# Fitting a nanobody to a bacterial hemerythrin-like protein

The target was a bacterial hemerythrin-like metal-binding protein, a member of a family known for its helical bundle fold. The site lay along its helices, where exposed hydrophobic side chains sat among charged and polar ones.

Target sequence: MSSKLNLIGFTEEYLLDIPEIDEQHKRFFDLLAKIGDAAPDLYKVLDDDEVDAVVDVLDELRDYAMLHFRTEEAYMREVDYPGIAKQKSEHNRFMTDVIRMEAEFMNGSAIPAIKIRNFMHDWYREHILELDKPFSLFYKEKTG

Starting nanobody (VHH, 112 residues): EVQLVESGGGLVQAGGSLRLSCVASGITLEKQLMAWYRQPPGNERDWVATIIGGKTQYADSVKGRFTVSRDNAKNTLYLQMNSLEPEDTATYYCWDVGDEIWGQGTLVTVSS

Predicted starting complex, target first:
């Protein structure tokens, strides 16, 4: 029984075979791993400098997510993908959830940084496997 | 307690401009993570822009047309909306994210 743990890293199961999107997915997981660099013990109450460093990485992640969602939606528009409305809704909800969690983290650390990292990881994994994969099949059929 | 009051909405022709205001009481806006959201008729609230400190972020659909700013002396958040399109029709809300406080909203209608 194999229980494979690539908790933070990009794996080949995430490949859509749309190179620009695949590279952006890889970059996102690389950025996500940087949260550990900003605060080596994400389970502890962080000091002000560590909080600032984590917030800087989270801001970079949100900026990158915006770029990535813009890219995905552009590919969907190119082929008139019927699922684009659901994709936009999921992207909007992700941004809102991360904004809320960041505020809670900054205001006395009502949640630990590890919780934000795990949320982003799990959301991206599920989003890629359940929403982006079907899109990639549609995209290849229309363009290929 | 914390209160946010939006104003400045109204009817405007496509291509026009509006400036929305969000006046805060009970908190100092300067250090808060603040956001603008909009709710088109019959839809969920969509993120528009975020501001914290001197950093701003914008949804792709409004980037280059909308500018969020803050006047700390007046404890007021602004959303300058230029080159308005009918798709910008929505009720606009400001959100004090840390306190989970929303304003009442201000309606913007963009006619074609």
């Amino acid at each position: 029984m194999s229980s494979k743990l690539n908790l933070i890293g990009f794996t080949e199961e995430y490949l859509l075979d749309i190179p620009e999107i695949d590279e952006q997915h890889k970059r996102f997981f690389d950025l996500l791993a940087k949260i550990g660099d900003a605060a080596p013990d994400l389970y502890k109450v962080l000091d002000d400098d560590e909080v600032d460093a984590v917030v800087d990485v989270l801001d970079e992640l949100r900026d990158y997510a915006m770029l990535h969602f813009r890219t995905e939606e552009a590919y969907m528009r190119e082929v008139d993908y019927p699922g684009i409305a659901k994709q936009k809704s999921e992207h909007n909800r992700f941004m809102t959830d991360v904004i809320r969690m960041e505020a809670e983290f900054m205001n006395g650390s009502a949640i630990p940084a590890i919780k934000i990292r795990n949320f982003m990881h799990d959301w991206y994994r599920e989003h890629i496997l359940e929403l982006d994969k079907p899109f990639s099949l549609f995209y290849k059929e229309k363009t290929g | 307690e914390v209160q946010l009051v939006e104003s400045g909405g109204g009817l405007v022709q496509a291509g026009g401009s509006l400036r929305l205001s969000c006046v805060a009481s009970g908190i100092t806006l300067e250090k808060q993570l603040m956001a603008w959201y909009r709710q088109p008729p019959g839809n969920e609230r969509d993120w528009v822009a975020t501001i914290i400190g001197g950093k701003t972020q914008y949804a792709d659909s409004v980037k280059g047309r909308f500018t969020v700013s803050r006047d700390n002396a007046k404890n007021t958040l602004y959303l300058q909306m230029n080159s308005l399109e009918p798709e910008d029709t929505a009720t606009y809300y400001c959100w004090d994210v840390g306190d989970e406080i929303w304003g009442q909203g201000t309606l913007v209608t963009v006619s074609s």

Residues are numbered sequentially along each chain, with no antibody numbering scheme. All structures and binding effects here were computed, and none was tested experimentally.

In the starting model, the binder's framework supplied much of the interface. Its W47 lay against target M66, M95 and I99, while its Y37, E44 and R45 made hydrogen bonds to target T96, S89 and N92, respectively. The three CDR loops added contacts with target residues including D59, R62, R100, A103 and M106. Each step made one or more replacements in the baseline, meaning the best design up to that point. Replacements always refer to the binder.

Step 1. My read on L33Q/I52Y/V97F/E100N was a predicted loss in affinity. In the baseline, binder L33, I52 and V97 covered a nonpolar patch formed by target I99, A103 and M106, and binder E100 formed a salt bridge with target R100. The variant could not be placed reliably, so its contacts were unknown. Added bulk, added polarity or the missing charge could each have hurt.

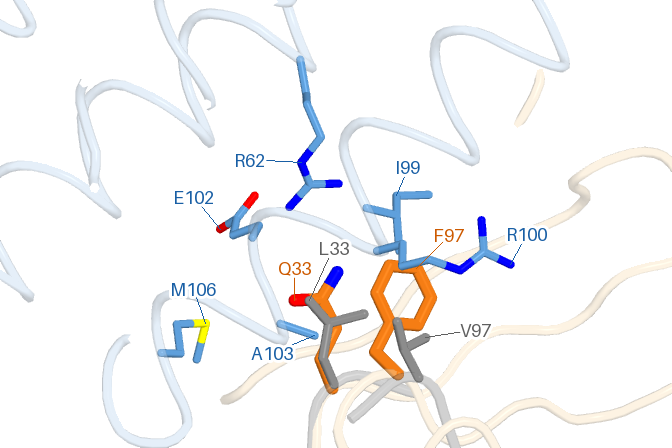
V97F and L33Q overlaid on the baseline pose near target I99, R100, A103 and M106, with old side chains in gray, new ones in orange and target residues in blue. Each close-up shows one of several predicted models, with close polar atoms joined by dashes; the text goes by what most predictions agree on, which may be fewer bonds.

Step 2. The Y58D/A59V/W95E/G98K mutant was expected to bind less avidly than the baseline. Of these four binder positions, only W95 in CDR3 had made substantial contact, resting against target T96 and R100. Trading its broad ring for a small acid was a plausible cause, though nothing isolated it and no dependable complex emerged.

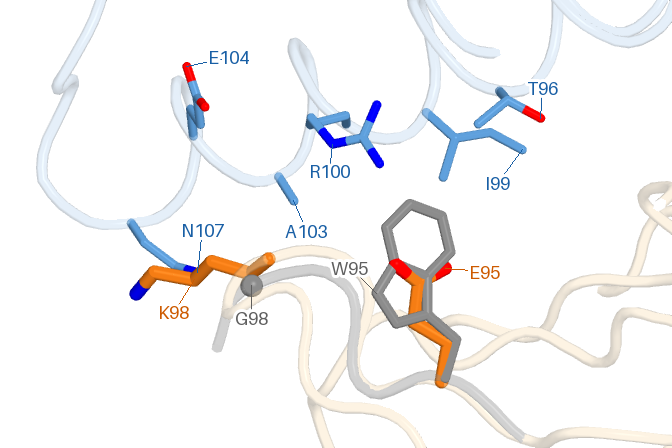
W95E and G98K overlaid on the baseline pose beside target T96, R100, A103 and N107.

Step 3. For I52V, the predicted call was reduced binding. Binder I52, in CDR2, had leaned on target M106, and with valine the binding mode became uncertain. Valine keeps the branched hydrophobic character but is one carbon smaller, so that extra reach may have mattered in this arrangement.

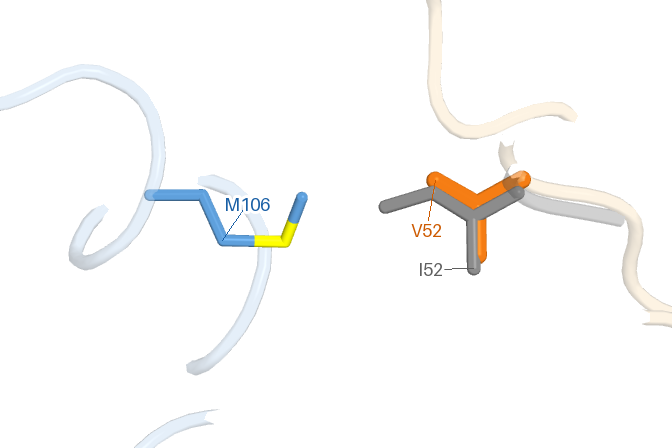
I52V beside target M106.

Step 4. The status of V97E/E100R was diminished predicted affinity. These CDR3 replacements put an acid where binder V97 had met the nonpolar target I99 and A103, and a positive charge where binder E100 had paired with target R100. Either looked chemically unfavorable, but there was no trustworthy pose to examine.

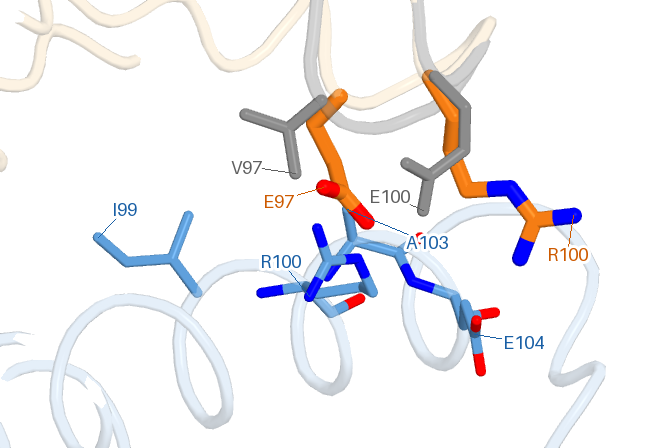
V97E and E100R overlaid on the baseline pose near target I99, R100, A103 and E104.

Step 5. Y58W/V97G probably impaired binding, according to the modeling. Binder Y58 had held no consistent contact, whereas V97 had touched target I99 and A103. Glycine removes that side chain and can loosen a loop, making it the likelier suspect, although the variant's placement was unresolved and the tryptophan could not be cleared.

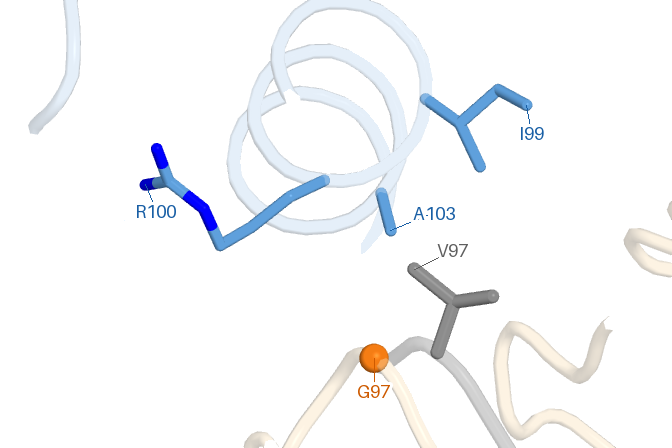
V97G beside target I99, R100 and A103.

Step 6. The G98E/E100D variant looked like a worse binder than the baseline in the predictions. Binder G98 had only grazed target A103 and N107, and a glutamate there would add bulk and negative charge near target E104. The shorter aspartate might also have strained the salt bridge to target R100. Both ideas remained guesses without a credible model of the complex.

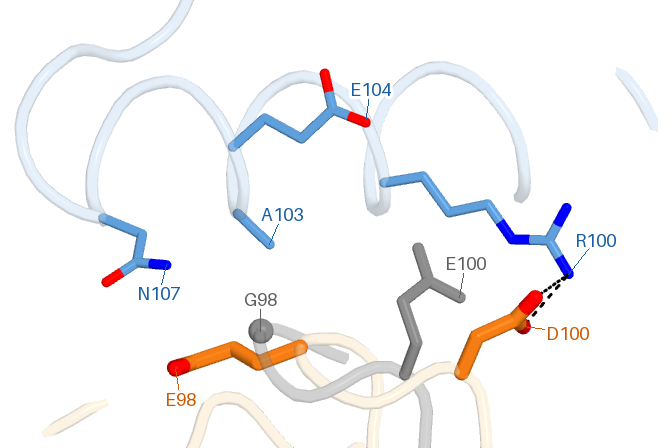
E100D and G98E near target R100, A103, E104 and N107.

Step 7. I read L33Q/I52V/Q57Y/V97R as a loss in computed affinity. Binder Q57, in CDR2, had hydrogen-bonded to target R62 and D63, and the other three residues had covered the target's nonpolar patch. Disturbing both regions at once may explain why no clear binding mode appeared.

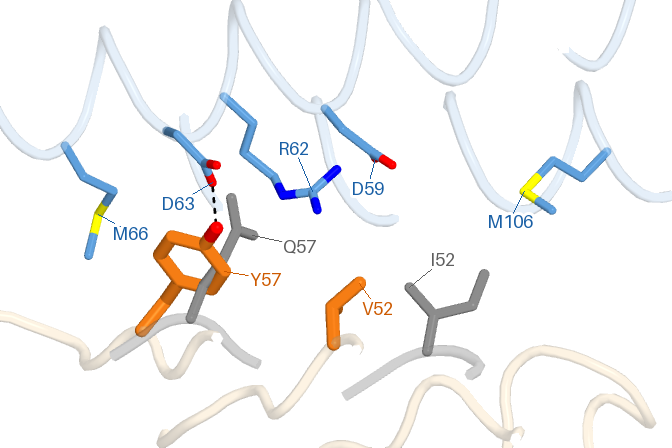
Q57Y and I52V near target D59, R62, D63 and M106.

Step 8. The L33V/V97M mutant was predicted to hold the target less tightly than the baseline. Binder L33, in CDR1, and V97 had both touched target A103. The replacements stayed hydrophobic, one shorter and one longer, yet gave no reliable pose. This suggested that shape mattered here as well as greasiness.

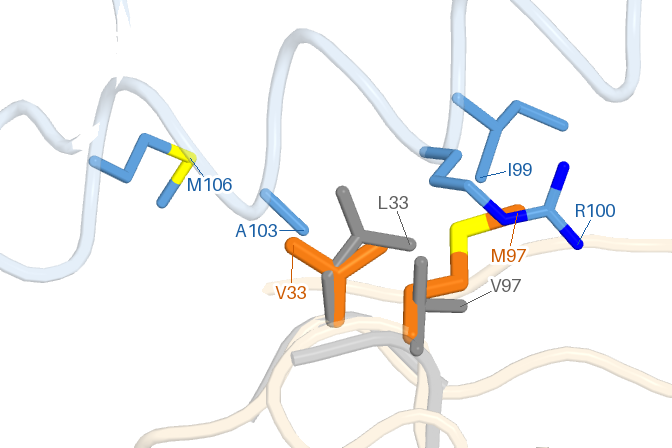
V97M and L33V overlaid on the baseline pose near target I99, A103 and M106.

Step 9. Next came K31G, and the predicted call was weaker binding. Binder K31, in CDR1, had no lasting contact with the target, and the variant's position was uncertain. The contacts did not explain this result.

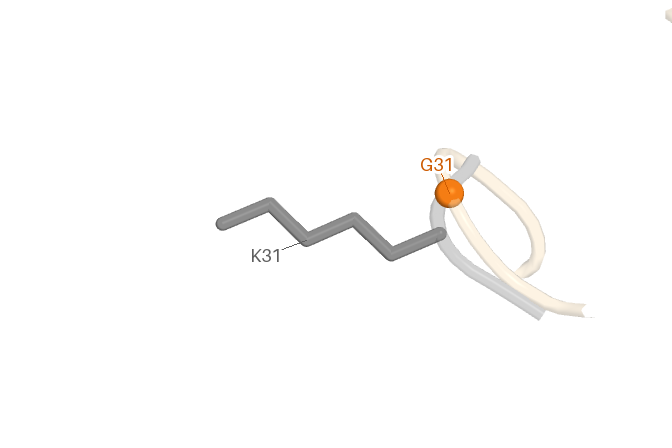
K31G overlaid on the baseline pose, with no target residue close enough to be drawn.

Step 10. For E100Y, modeled affinity fell relative to the baseline. Binder E100 had paired with target R100 while sitting near the like-charged target E104. Tyrosine would remove both the attraction and the repulsion, so the result hinted that the salt bridge counted for more, or that the ring fitted poorly. Its own contacts could not be determined.

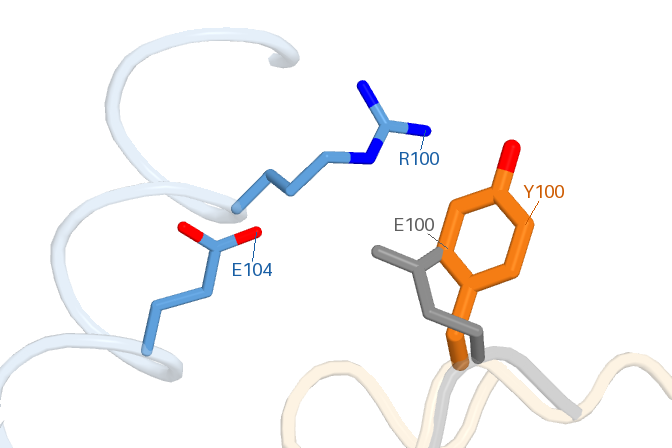
E100Y overlaid on the baseline pose beside target R100 and E104.

Step 11. A59G/E100P was predicted to impair binding. Binder A59, in CDR2, had only brushed target M66, while proline at binder position 100 would give up the salt bridge to target R100 and constrain the CDR3 backbone. No convincing complex was found, and the starting design remained the baseline.

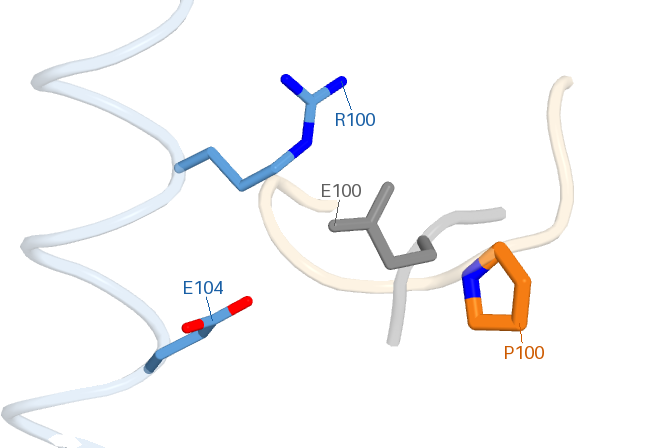
E100P overlaid on the baseline pose beside target R100 and E104.

Step 12. The Q57K/V97I variant looked like a far better binder in the predictions and became the baseline. The nanobody shifted on the target. Where binder Q57 had bonded to target R62 and D63, K57 formed a salt bridge with target D59 and lay against target M106. Lysine suits such a spot, offering a charged tip for the acid and a hydrocarbon stem for the methionine. Binder I97 rested on target R100 in place of I99 and A103. Elsewhere, binder L33 gained target E104 and N107, and binder W47 gained target R62 while losing M66 and a backbone hydrogen bond to N92. The bond from binder E44 to target S89 also went. With so much rearranged, neither replacement could take sole credit.

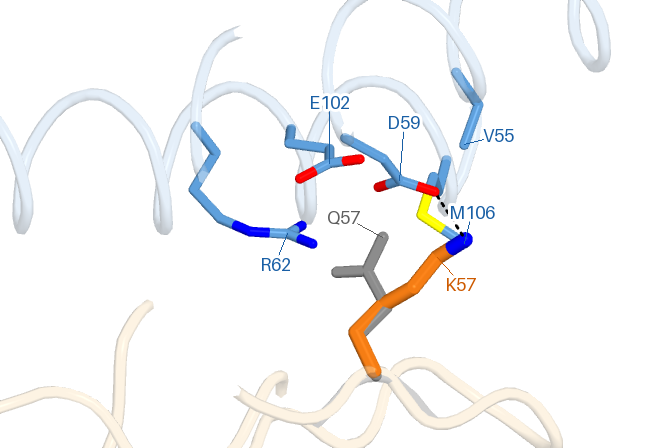
Q57K near target V55, D59, R62, E102 and M106, with the previous binder overlaid on the variant's pose.

Step 13. My read on I52V, now in the shifted baseline, was a predicted gain in affinity, and it was kept. Binder I52 had by then come to touch target A103, M106 and N107, and valine retained all three, so the contacts alone did not explain the gain. The same replacement had scored as a loss in step 3. Perhaps the new orientation left less room here, favoring the smaller side chain.

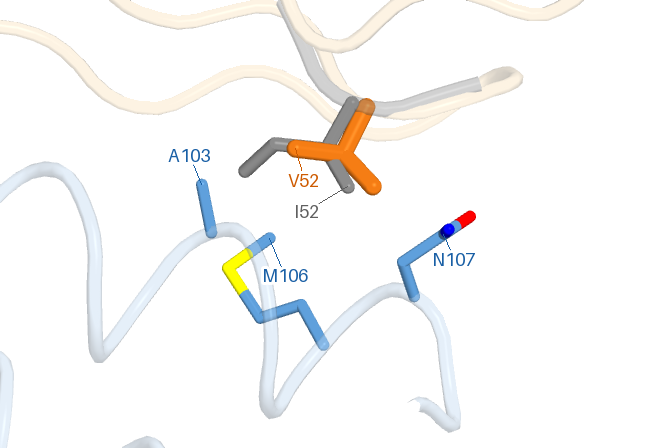
I52V beside target A103, M106 and N107.

Step 14. The T50R/V52Q/K57R/I97V mutant was expected to bind far less avidly than the baseline. Binder T50 had sat at the edge of contact with target I99 and A103, an awkward setting for a large, charged arginine. Glutamine made binder position 52 polar, and the other replacements altered both residues introduced in step 12. The variant had no dependable pose, and the blame could not be divided.

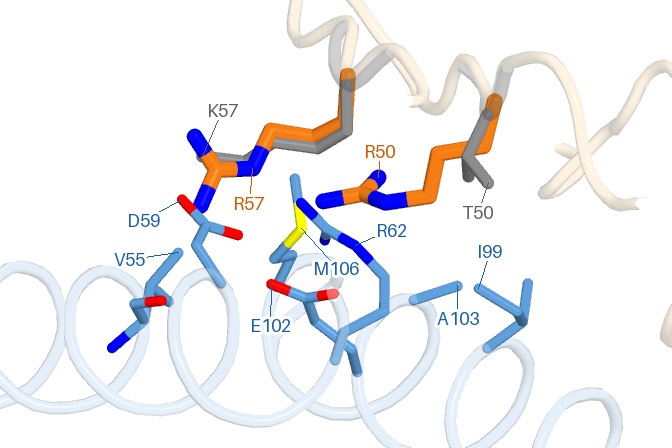
K57R and T50R overlaid on the baseline pose near target D59, I99, A103 and M106.

Step 15. For I97Y, the predicted call was sharply reduced binding, so isoleucine stayed. Binder I97 had rested on target R100, and tyrosine reached target T96 and I99 as well. However, binder W95 lost its own contact with target T96. The ring may have crowded its neighbor, which would explain why touching more of the target did not help.

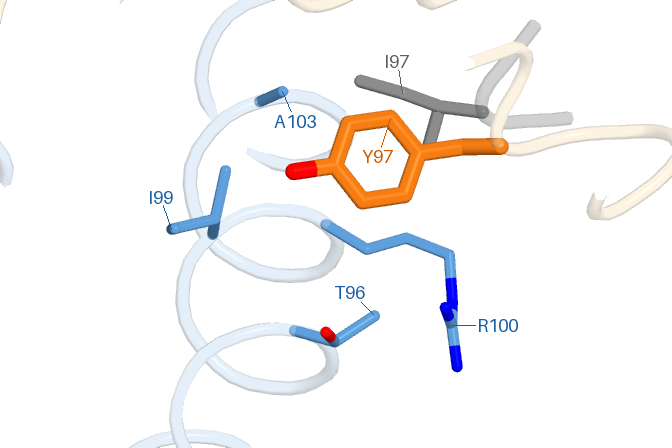
I97Y near target T96, I99, R100 and A103.

Step 16. The status of E30S/K31G/A59P/E100D was improved predicted affinity, and all four were kept. Binder A59 had no stable contact in this baseline, but proline set its nonpolar ring against target M66. Binder W95 also regained contact with target R100. Binder positions 30 and 31 made no consistent contact before or after, and position 100 only skimmed target R100 with either acid. Proline offered the most visible explanation, but it was never tested alone.

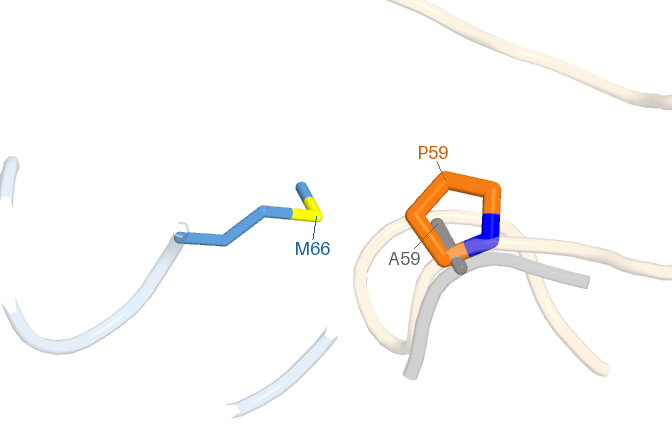
A59P beside target M66.

The best design came from step 16 and carried E30S/K31G/I52V/Q57K/A59P/V97I/E100D. It was predicted to bind far better than the starting nanobody, with a confidently modeled interface.

Final sequence: EVQLVESGGGLVQAGGSLRLSCVASGITLSGQLMAWYRQPPGNERDWVATIVGGKTKYPDSVKGRFTVSRDNAKNTLYLQMNSLEPEDTATYYCWDIGDDIWGQGTLVTVSS

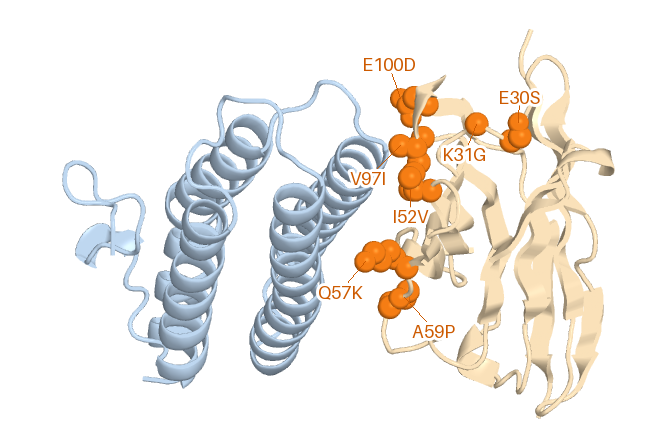
The whole final complex, with the target in pale blue, the binder in pale orange and side chains that differ from the start as orange spheres.

For this target, the predictions favored aromatic residues laid across the helices: binder W47 on target R62, M66 and I99, binder W95 on target T96 and R100, and binder Y37 hydrogen-bonded to target T96. Binder E44 and the backbone of R45 met target N92. In CDR2, the preferred design had lysine at position 57, pairing with target D59 and joining binder K55 against target M106.

Around these, the models favored modestly sized hydrophobic side chains: binder L33 and V52 around target A103 and N107, P59 against target M66, and I97 along target R100. They argued against tyrosine at binder position 97 and, less directly, against charged or polar replacements at positions 33, 50, 52, 95 and 97, which were only tried in combinations. These preferences appeared to depend on the pose. I52V, K31G and E100D all featured in predicted losses before ending up in the best design, so a rejected replacement can be worth retesting once the binder has shifted.